Researcher: A tryptophan sits on a loop of the target, a glutathione-dependent formaldehyde-activating protein from Hyphomicrobiales, and a 63-residue helical minibinder is modelled against it.

Target: MATAMSGGCLCGAVRFTATPKDRDVGACHCSMCRKWTAGPFMVVDCADTMKVENDASLGVYRSSEWAERCFCKQCGTALFYRLVGKGQHYVSAEAFDDRAGYALTSQVFIDEKPDYYDFANKTHNMTGAEVFAAFAPPEAGQAKG

Starting binder: GIKKLVKKLLKLAEKIQKSKDKEAFEEFKSAFLEFLKMLDSSEASFELFFKMDYISHNFLRNQ

Co-folded model of the target and the binder:
Amino acid sequence: MATAMSGGCLCGAVRFTATPKDRDVGACHCSMCRKWTAGPFMVVDCADTMKVENDASLGVYRSSEWAERCFCKQCGTALFYRLVGKGQHYVSAEAFDDRAGYALTSQVFIDEKPDYYDFANKTHNMTGAEVFAAFAPPEAGQAKG
Amino acid sequence: GIKKLVKKLLKLAEKIQKSKDKEAFEEFKSAFLEFLKMLDSSEASFELFFKMDYISHNFLRNQ
């Protein structure tokens, strides 16, 4: 049973609803995400369910031909990353009003993570290089025990 | 299919990280947009999109 959840920026000028696919939070440690959010970007996959109530204060940074990073123009809160021309949104977990039940389960760009912090959580971790490996064909053959 | 396109994307990404080859970068962008058309919504992954966004931004910033 998927439940639409409300959220917004620090000042309240941007409000939204979105339906998380699950309660899994992923962290991205790449330099773009860390510069944008002042720490790892903690995302929840909300698929194509995002509905922004009033986009007058919604700031948009076109980070590539396929992607936008969206924030509040008044207070600067980083809110979500979205695919251009598709409805796919990855939303800051902390932008939701009710954050109960979220768990940090994965980290990406772990090889770009600065040394001054670590998460104690047991997570599935990937380096930037390993992200492509997840989409490559599995190697043939099985090594015996 | 998608596996062949992913291998192409990997090679192009390595090439554009090593050089300022604009033709390789345009080919990279075209290949990724083609990949996005083939990608099922159930196969979408924030890790991949953030990686591709990172590669593109680094190339453009270094021009």

How do they meet?

Modeller: That tryptophan, target W66, lies against the binder's second and third helices. The third also covers target strands bearing Y81 and Y90, while the first reaches target F132, F135 and P137. All structures and binding outcomes here are computed, not measured. Each mutant is compared with the template, the best design so far.

Researcher: Take L to V at position 48, where leucine packs on target V131, F132 and F135. What does that do to the interaction?

Modeller: It is predicted to loosen it, and no reliable pose emerges. Valine is shorter and less suited to helices, so it may underfill this hydrophobic patch.

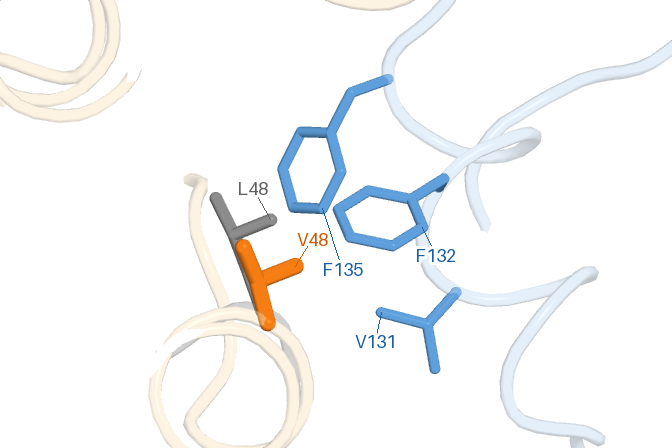
L to V at position 48 beside target V131, F132 and F135, with the old side chain gray, the new orange and the target blue. Each close-up shows one of several predicted models, with close polar atoms joined by dashes; the text follows the consensus of the predictions, so the two can differ.

Researcher: What is the expected effect of E to R at position 43, a loop residue with no steady target contact?

Modeller: Essentially none. Arginine only grazes target F135, probably too little to matter.

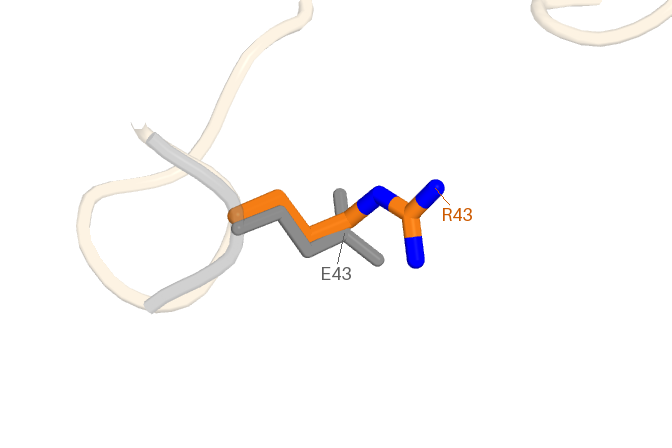
E to R at position 43, with no target residue close enough to draw.

Researcher: Binder K51 packs on target F109, G128 and F132 and hydrogen-bonds to the G128 backbone. Does K to R at position 51 enhance affinity?

Modeller: No, predicted affinity falls and the pose is uncertain. The charge is conserved, so the broader tip may be what fits poorly.

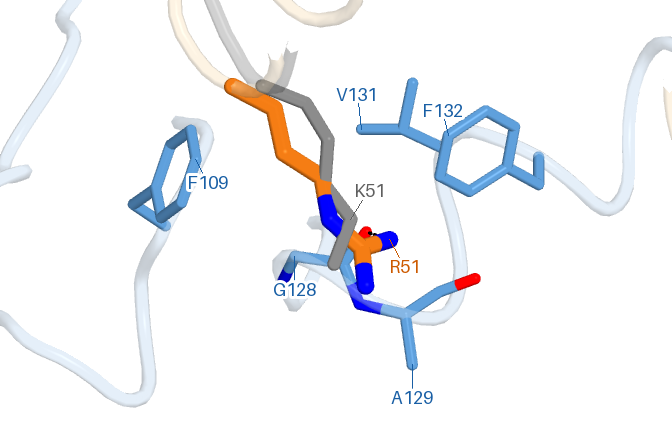
K to R at position 51 near target F109, G128 and F132.

Researcher: Next come K to R at position 29, which salt-bridges to target E65, and E to W at position 47, which packs on target V108 and V131. How well does this mutant bind?

Modeller: Probably about as well as before. The salt bridge survives, and tryptophan adds target G26, C28 and V43. Binder F46 loses target G26 and V108, so the rings may simply trade space.

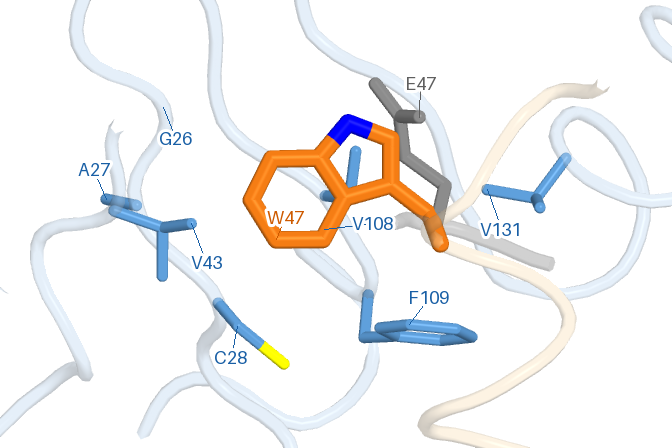
E to W at position 47 near target G26, C28, V43, V108 and V131.

Researcher: Would S to Y at position 45 with L to Y at position 48 raise or lower binding? Both touch target F135, and the serine has a backbone hydrogen bond to target Y90.

Modeller: Lower it, most likely, with no dependable pose. The rings may crowd the patch, though neither can be blamed alone.

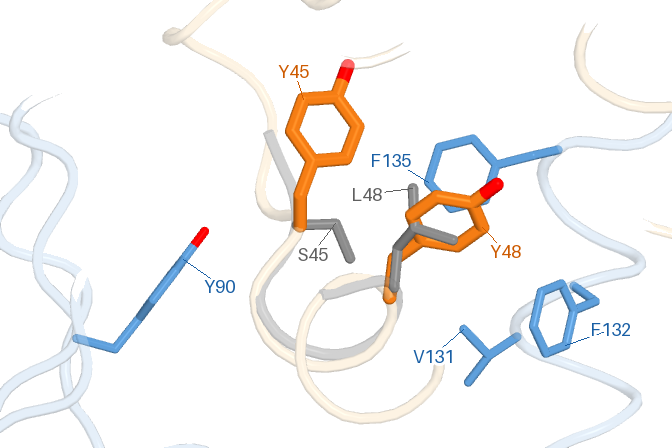
S to Y at position 45 and L to Y at position 48 near target Y90, V131, F132 and F135.

Researcher: Binder K29 pairs with target E65, while D53 pairs with target R69 and hydrogen-bonds to target S63 and S64. True or false: K to E at position 29 with D to E at position 53 outperforms the template.

Modeller: False, they are predicted to tie. Binder E53 keeps the R69 salt bridge and hydrogen-bonds to target S63 and Y81. Binder E29 faces a like charge, so its former salt bridge seems dispensable, unless the other substitution compensates.

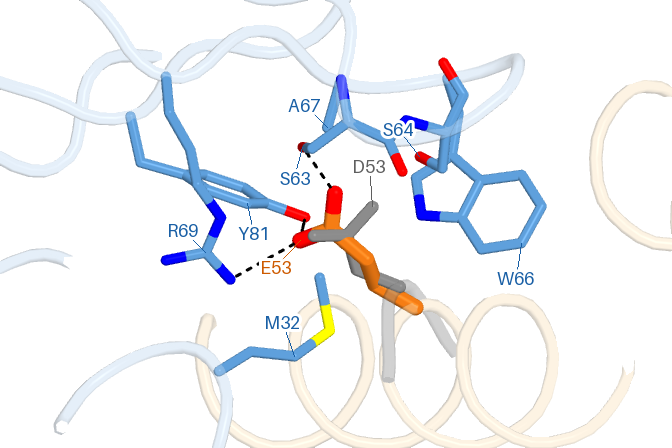
D to E at position 53 near target S63, S64, R69 and Y81.

Researcher: What does D to M at position 53, in that same polar cluster, do to the interaction?

Modeller: It loosens it in the prediction, leaving the placement unsettled. Methionine presumably cannot replace a carboxylate among hydroxyls and an arginine.

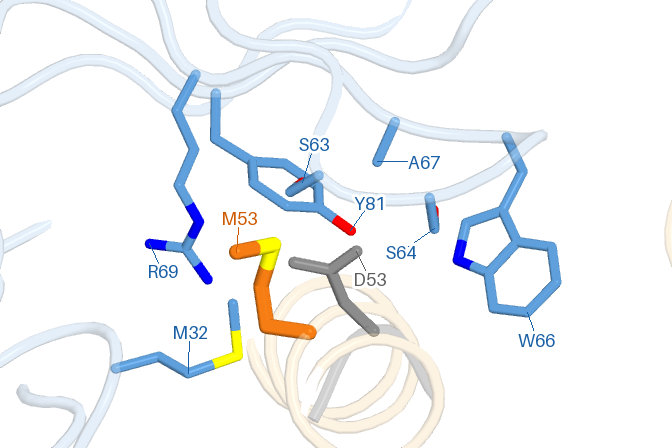
D to M at position 53, laid onto the earlier pose, near target S63, S64, R69 and Y81.

Researcher: What is the expected effect of K to R at position 7, where lysine packs on target P137?

Modeller: It is expected to enhance binding, and this mutant becomes the template. Arginine only brushes target P137 and E139. Elsewhere, binder Y54 gains a hydrogen bond to target E112 while H57 loses one to target Y61. The contacts offer no clear explanation.

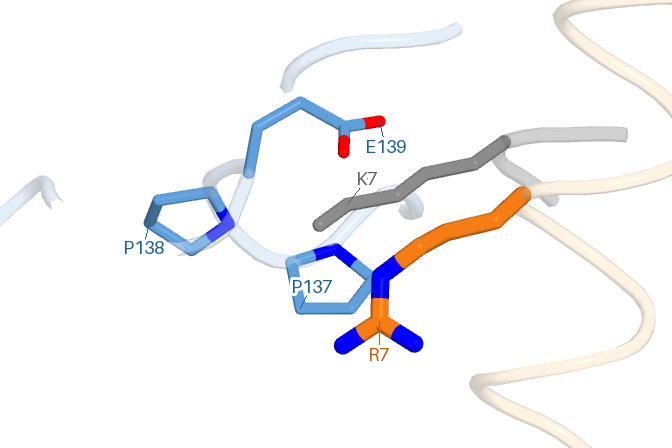
K to R at position 7 near target P137, P138 and E139.

Researcher: Does L to G at position 33 with E to Q at position 47 enhance affinity? The leucine grazes target E65 and W66, and the glutamate packs on target V108 and V131.

Modeller: No, predicted affinity is comparable. Glycine makes no steady contact, while glutamine keeps both partners and adds target M126. Position 47 apparently needs no charge.

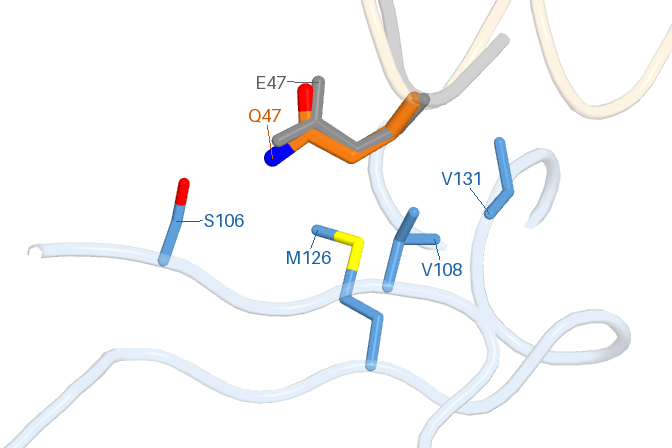
E to Q at position 47 near target V108, M126 and V131.

Researcher: Binder F28 lightly touches target W66, and K37 lightly touches target K86. After F to K at position 28 and K to R at position 37, how well does it bind?

Modeller: Probably far less well, with no trustworthy pose. Such slight contacts hardly explain that. A charge replacing the phenylalanine might disturb the binder's core, but the substitutions are not separated.

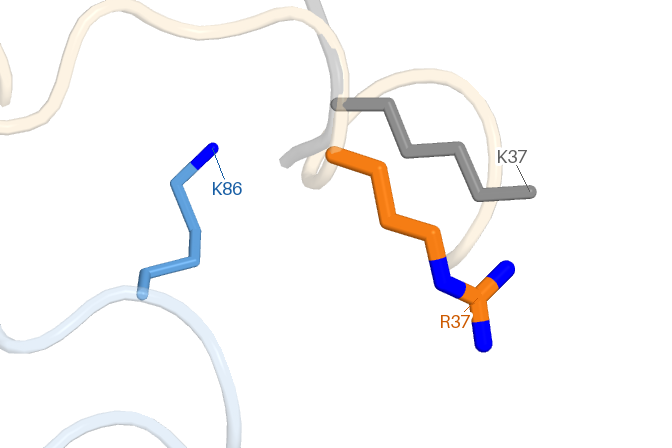
K to R at position 37 near target K86.

Researcher: Would K to D at position 51 with Y to I at position 54 raise or lower binding? The lysine bonds to the target's G128 backbone, the tyrosine bonds to target E112, and both pack on target F109.

Modeller: Lower it sharply, most likely, and no pose is convincing. Both hydrogen-bond donors go, and the shorter replacements probably cover less of F109.

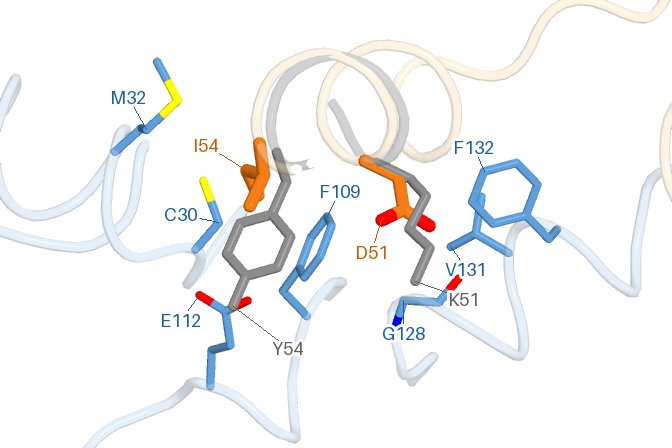
K to D at position 51 and Y to I at position 54 near target F109, E112 and G128.

Researcher: Binder F46 packs on target G26, V43, Y90 and V108, and F49 on target Y81, L83 and Y90. True or false: F to L at position 46 with F to I at position 49 outperforms the template.

Modeller: False, it is predicted to underperform, without a settled pose. Smaller aliphatic groups may leave gaps where one or both rings lay.

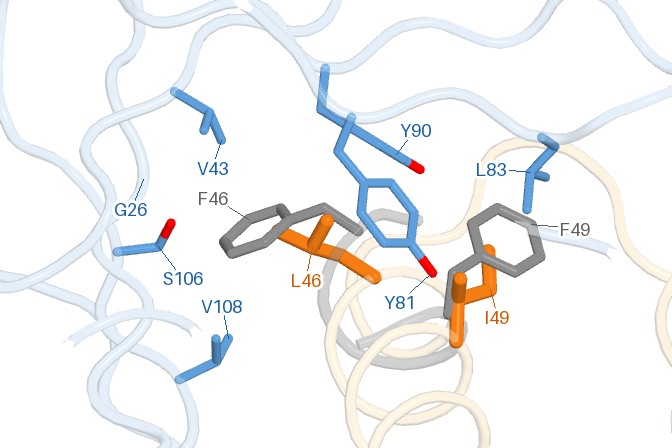
F to L at position 46 and F to I at position 49 near target V43, Y81, L83 and Y90.

Researcher: What does A to L at position 44 do to the interaction? That loop alanine skims target Q88 and Y90.

Modeller: The modelled interaction loosens. Leucine packs on Q88, but binder F46 loses its backbone hydrogen bond to Y90, suggesting that the bulk displaces the loop.

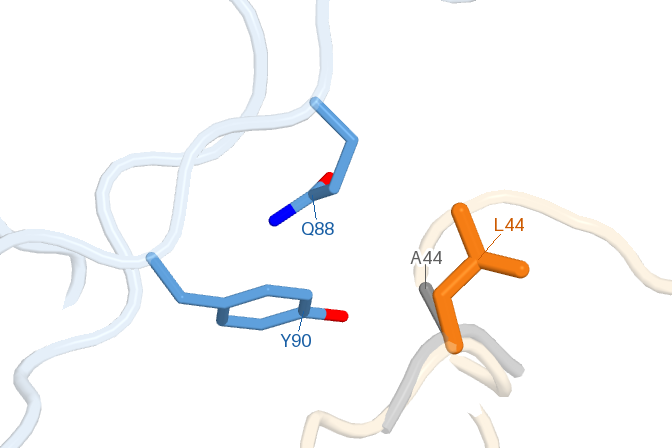
A to L at position 44 near target Q88 and Y90.

Researcher: What is the expected effect of E to L at position 43 with D to N at position 53? The glutamate grazes target F135; the aspartate bonds to target S63, S64, W66 and R69.

Modeller: Binding is expected to diminish greatly, and the pose is unreliable. Losing the carboxylate is the likelier cause, given the methionine result, though leucine could contribute.

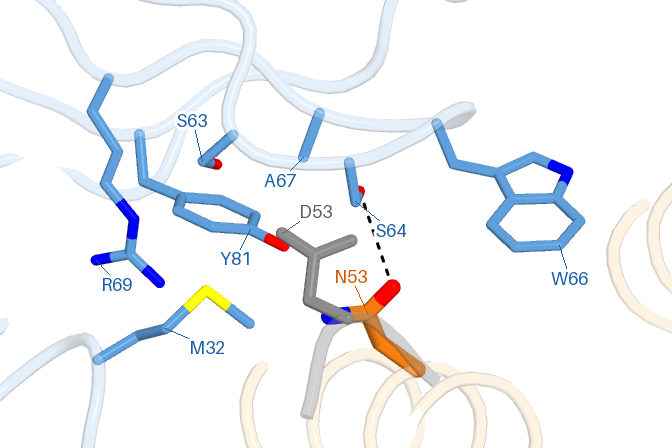
D to N at position 53 near target S63, S64, W66 and R69.

Researcher: Does S to K at position 45, which touches target Y90 and F135, enhance affinity?

Modeller: No, the prediction is diminished affinity. Lysine still packs on F135, but binder L48 loses target V131. As with tyrosine, a large residue may not fit this turn.

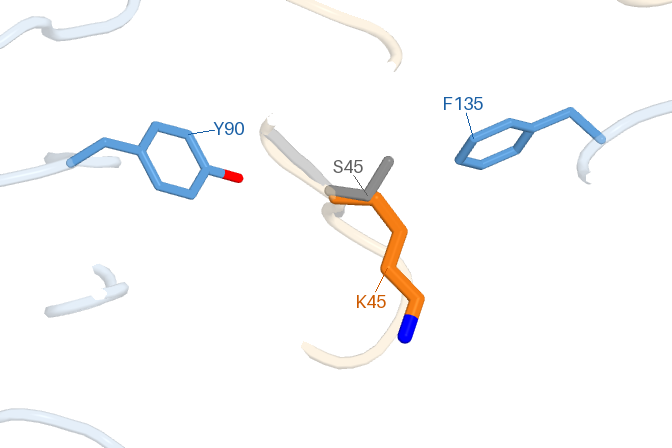
S to K at position 45 near target Y90 and F135.

Researcher: Binder F50 sits among target C28, C33, F41, V43 and Y81. After F to L at position 50, how well does it bind?

Modeller: Probably less well, and its placement becomes doubtful. Leucine likely leaves this hydrophobic pocket partly empty.

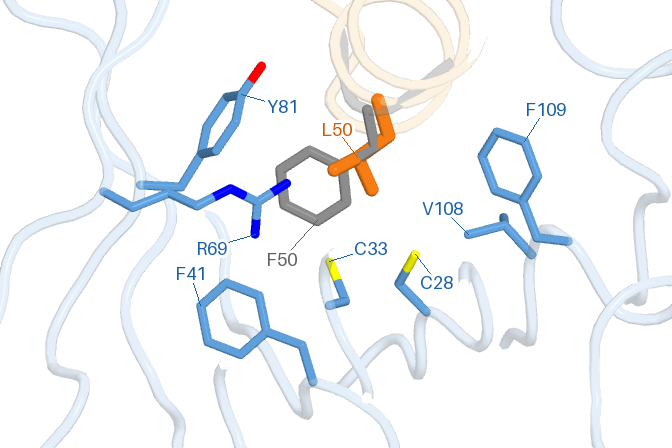
F to L at position 50 near target C28, C33, F41 and Y81.

Researcher: Would A to M at position 13, which packs on target F132, raise or lower binding?

Modeller: Lower it, most likely, with no firm pose. There may be room for little beyond a methyl group.

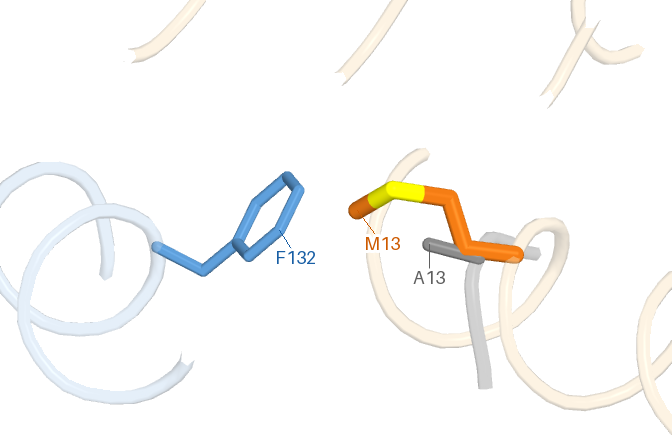
A to M at position 13 beside target F132.

Researcher: Binder K3 packs on target P137, and V6 on target F135 and A136. True or false: K to R at position 3 with V to Y at position 6 outperforms the template.

Modeller: True, by a large predicted margin, so it becomes the template. Arginine salt-bridges to target E139. Tyrosine packs on target F132, F135 and P137 and hydrogen-bonds to the F132 backbone. Together they plausibly anchor the first helix, even as binder D53 loses its salt bridge to target R69.

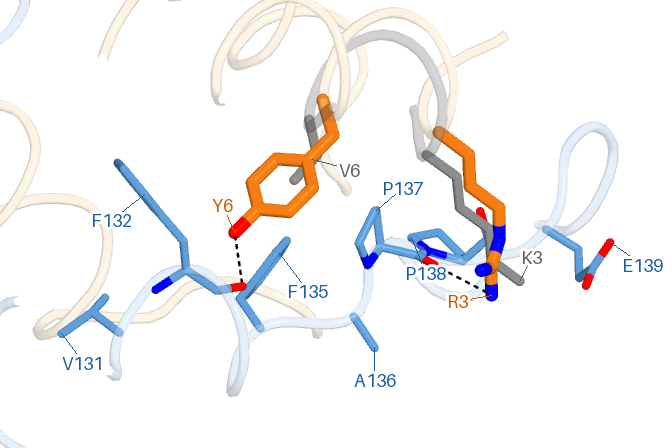
K to R at position 3 and V to Y at position 6 near target F132, F135, P137 and E139.

Researcher: What does A to L at position 44 with F to W at position 46 do to the interaction? The alanine packs on target Q88, and the phenylalanine on target G26, V43, Y90 and V108.

Modeller: It is predicted to loosen it. Leucine adds target K86 and tryptophan adds target C28, but position 46 again loses its backbone bond to Y90. Leucine alone did that earlier, so tryptophan may not be responsible.

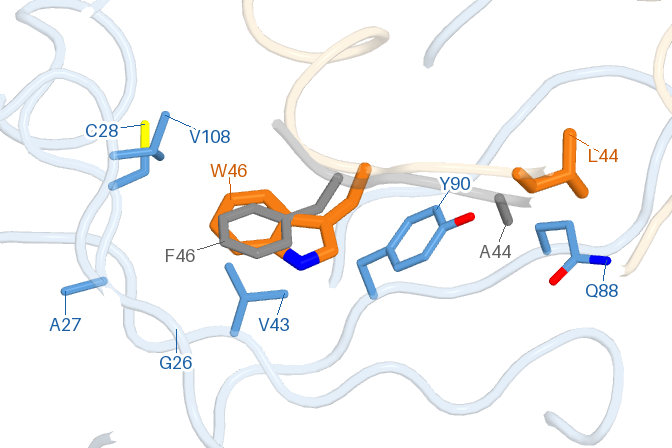
A to L at position 44 and F to W at position 46 near target C28, V43, Q88 and Y90.

Researcher: Which design comes out best overall?

Modeller: The one carrying K to R at positions 3 and 7 and V to Y at position 6. It has a confidently modelled interface and is predicted to bind far better than the start.

Final binder: GIRKLYRKLLKLAEKIQKSKDKEAFEEFKSAFLEFLKMLDSSEASFELFFKMDYISHNFLRNQ

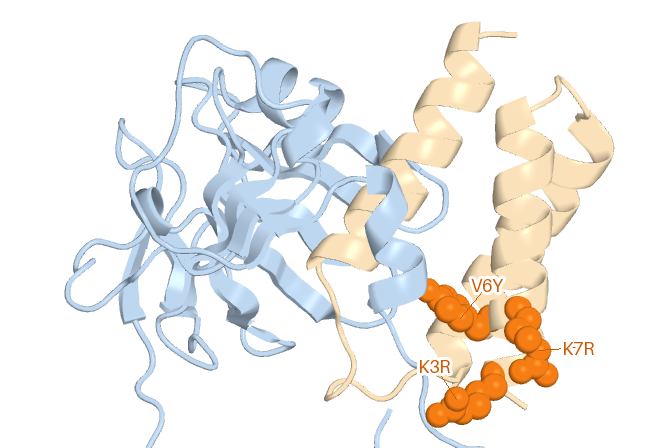
The final complex, target pale blue and binder pale orange, with side chains that differ from the start as orange spheres.

Researcher: What does this target want from a binder?

Modeller: The predictions favor a hydrophobic third helix, with phenylalanine at binder positions 46, 49 and 50 against the target's strands and leucine at 48. Alongside, they favor lysine at 51, a carboxylate at 53 and tyrosine at 54. On the first helix, they favor arginine at 7, and arginine at 3 together with tyrosine at 6, facing the target stretch from F132 to E139. Positions 29, 33 and 47 look tolerant, as does arginine at 43. They disfavor bulk at 13, 44 and 45, smaller hydrophobic residues at 48 and 50, a neutral residue at 53, and possibly a charge at 28.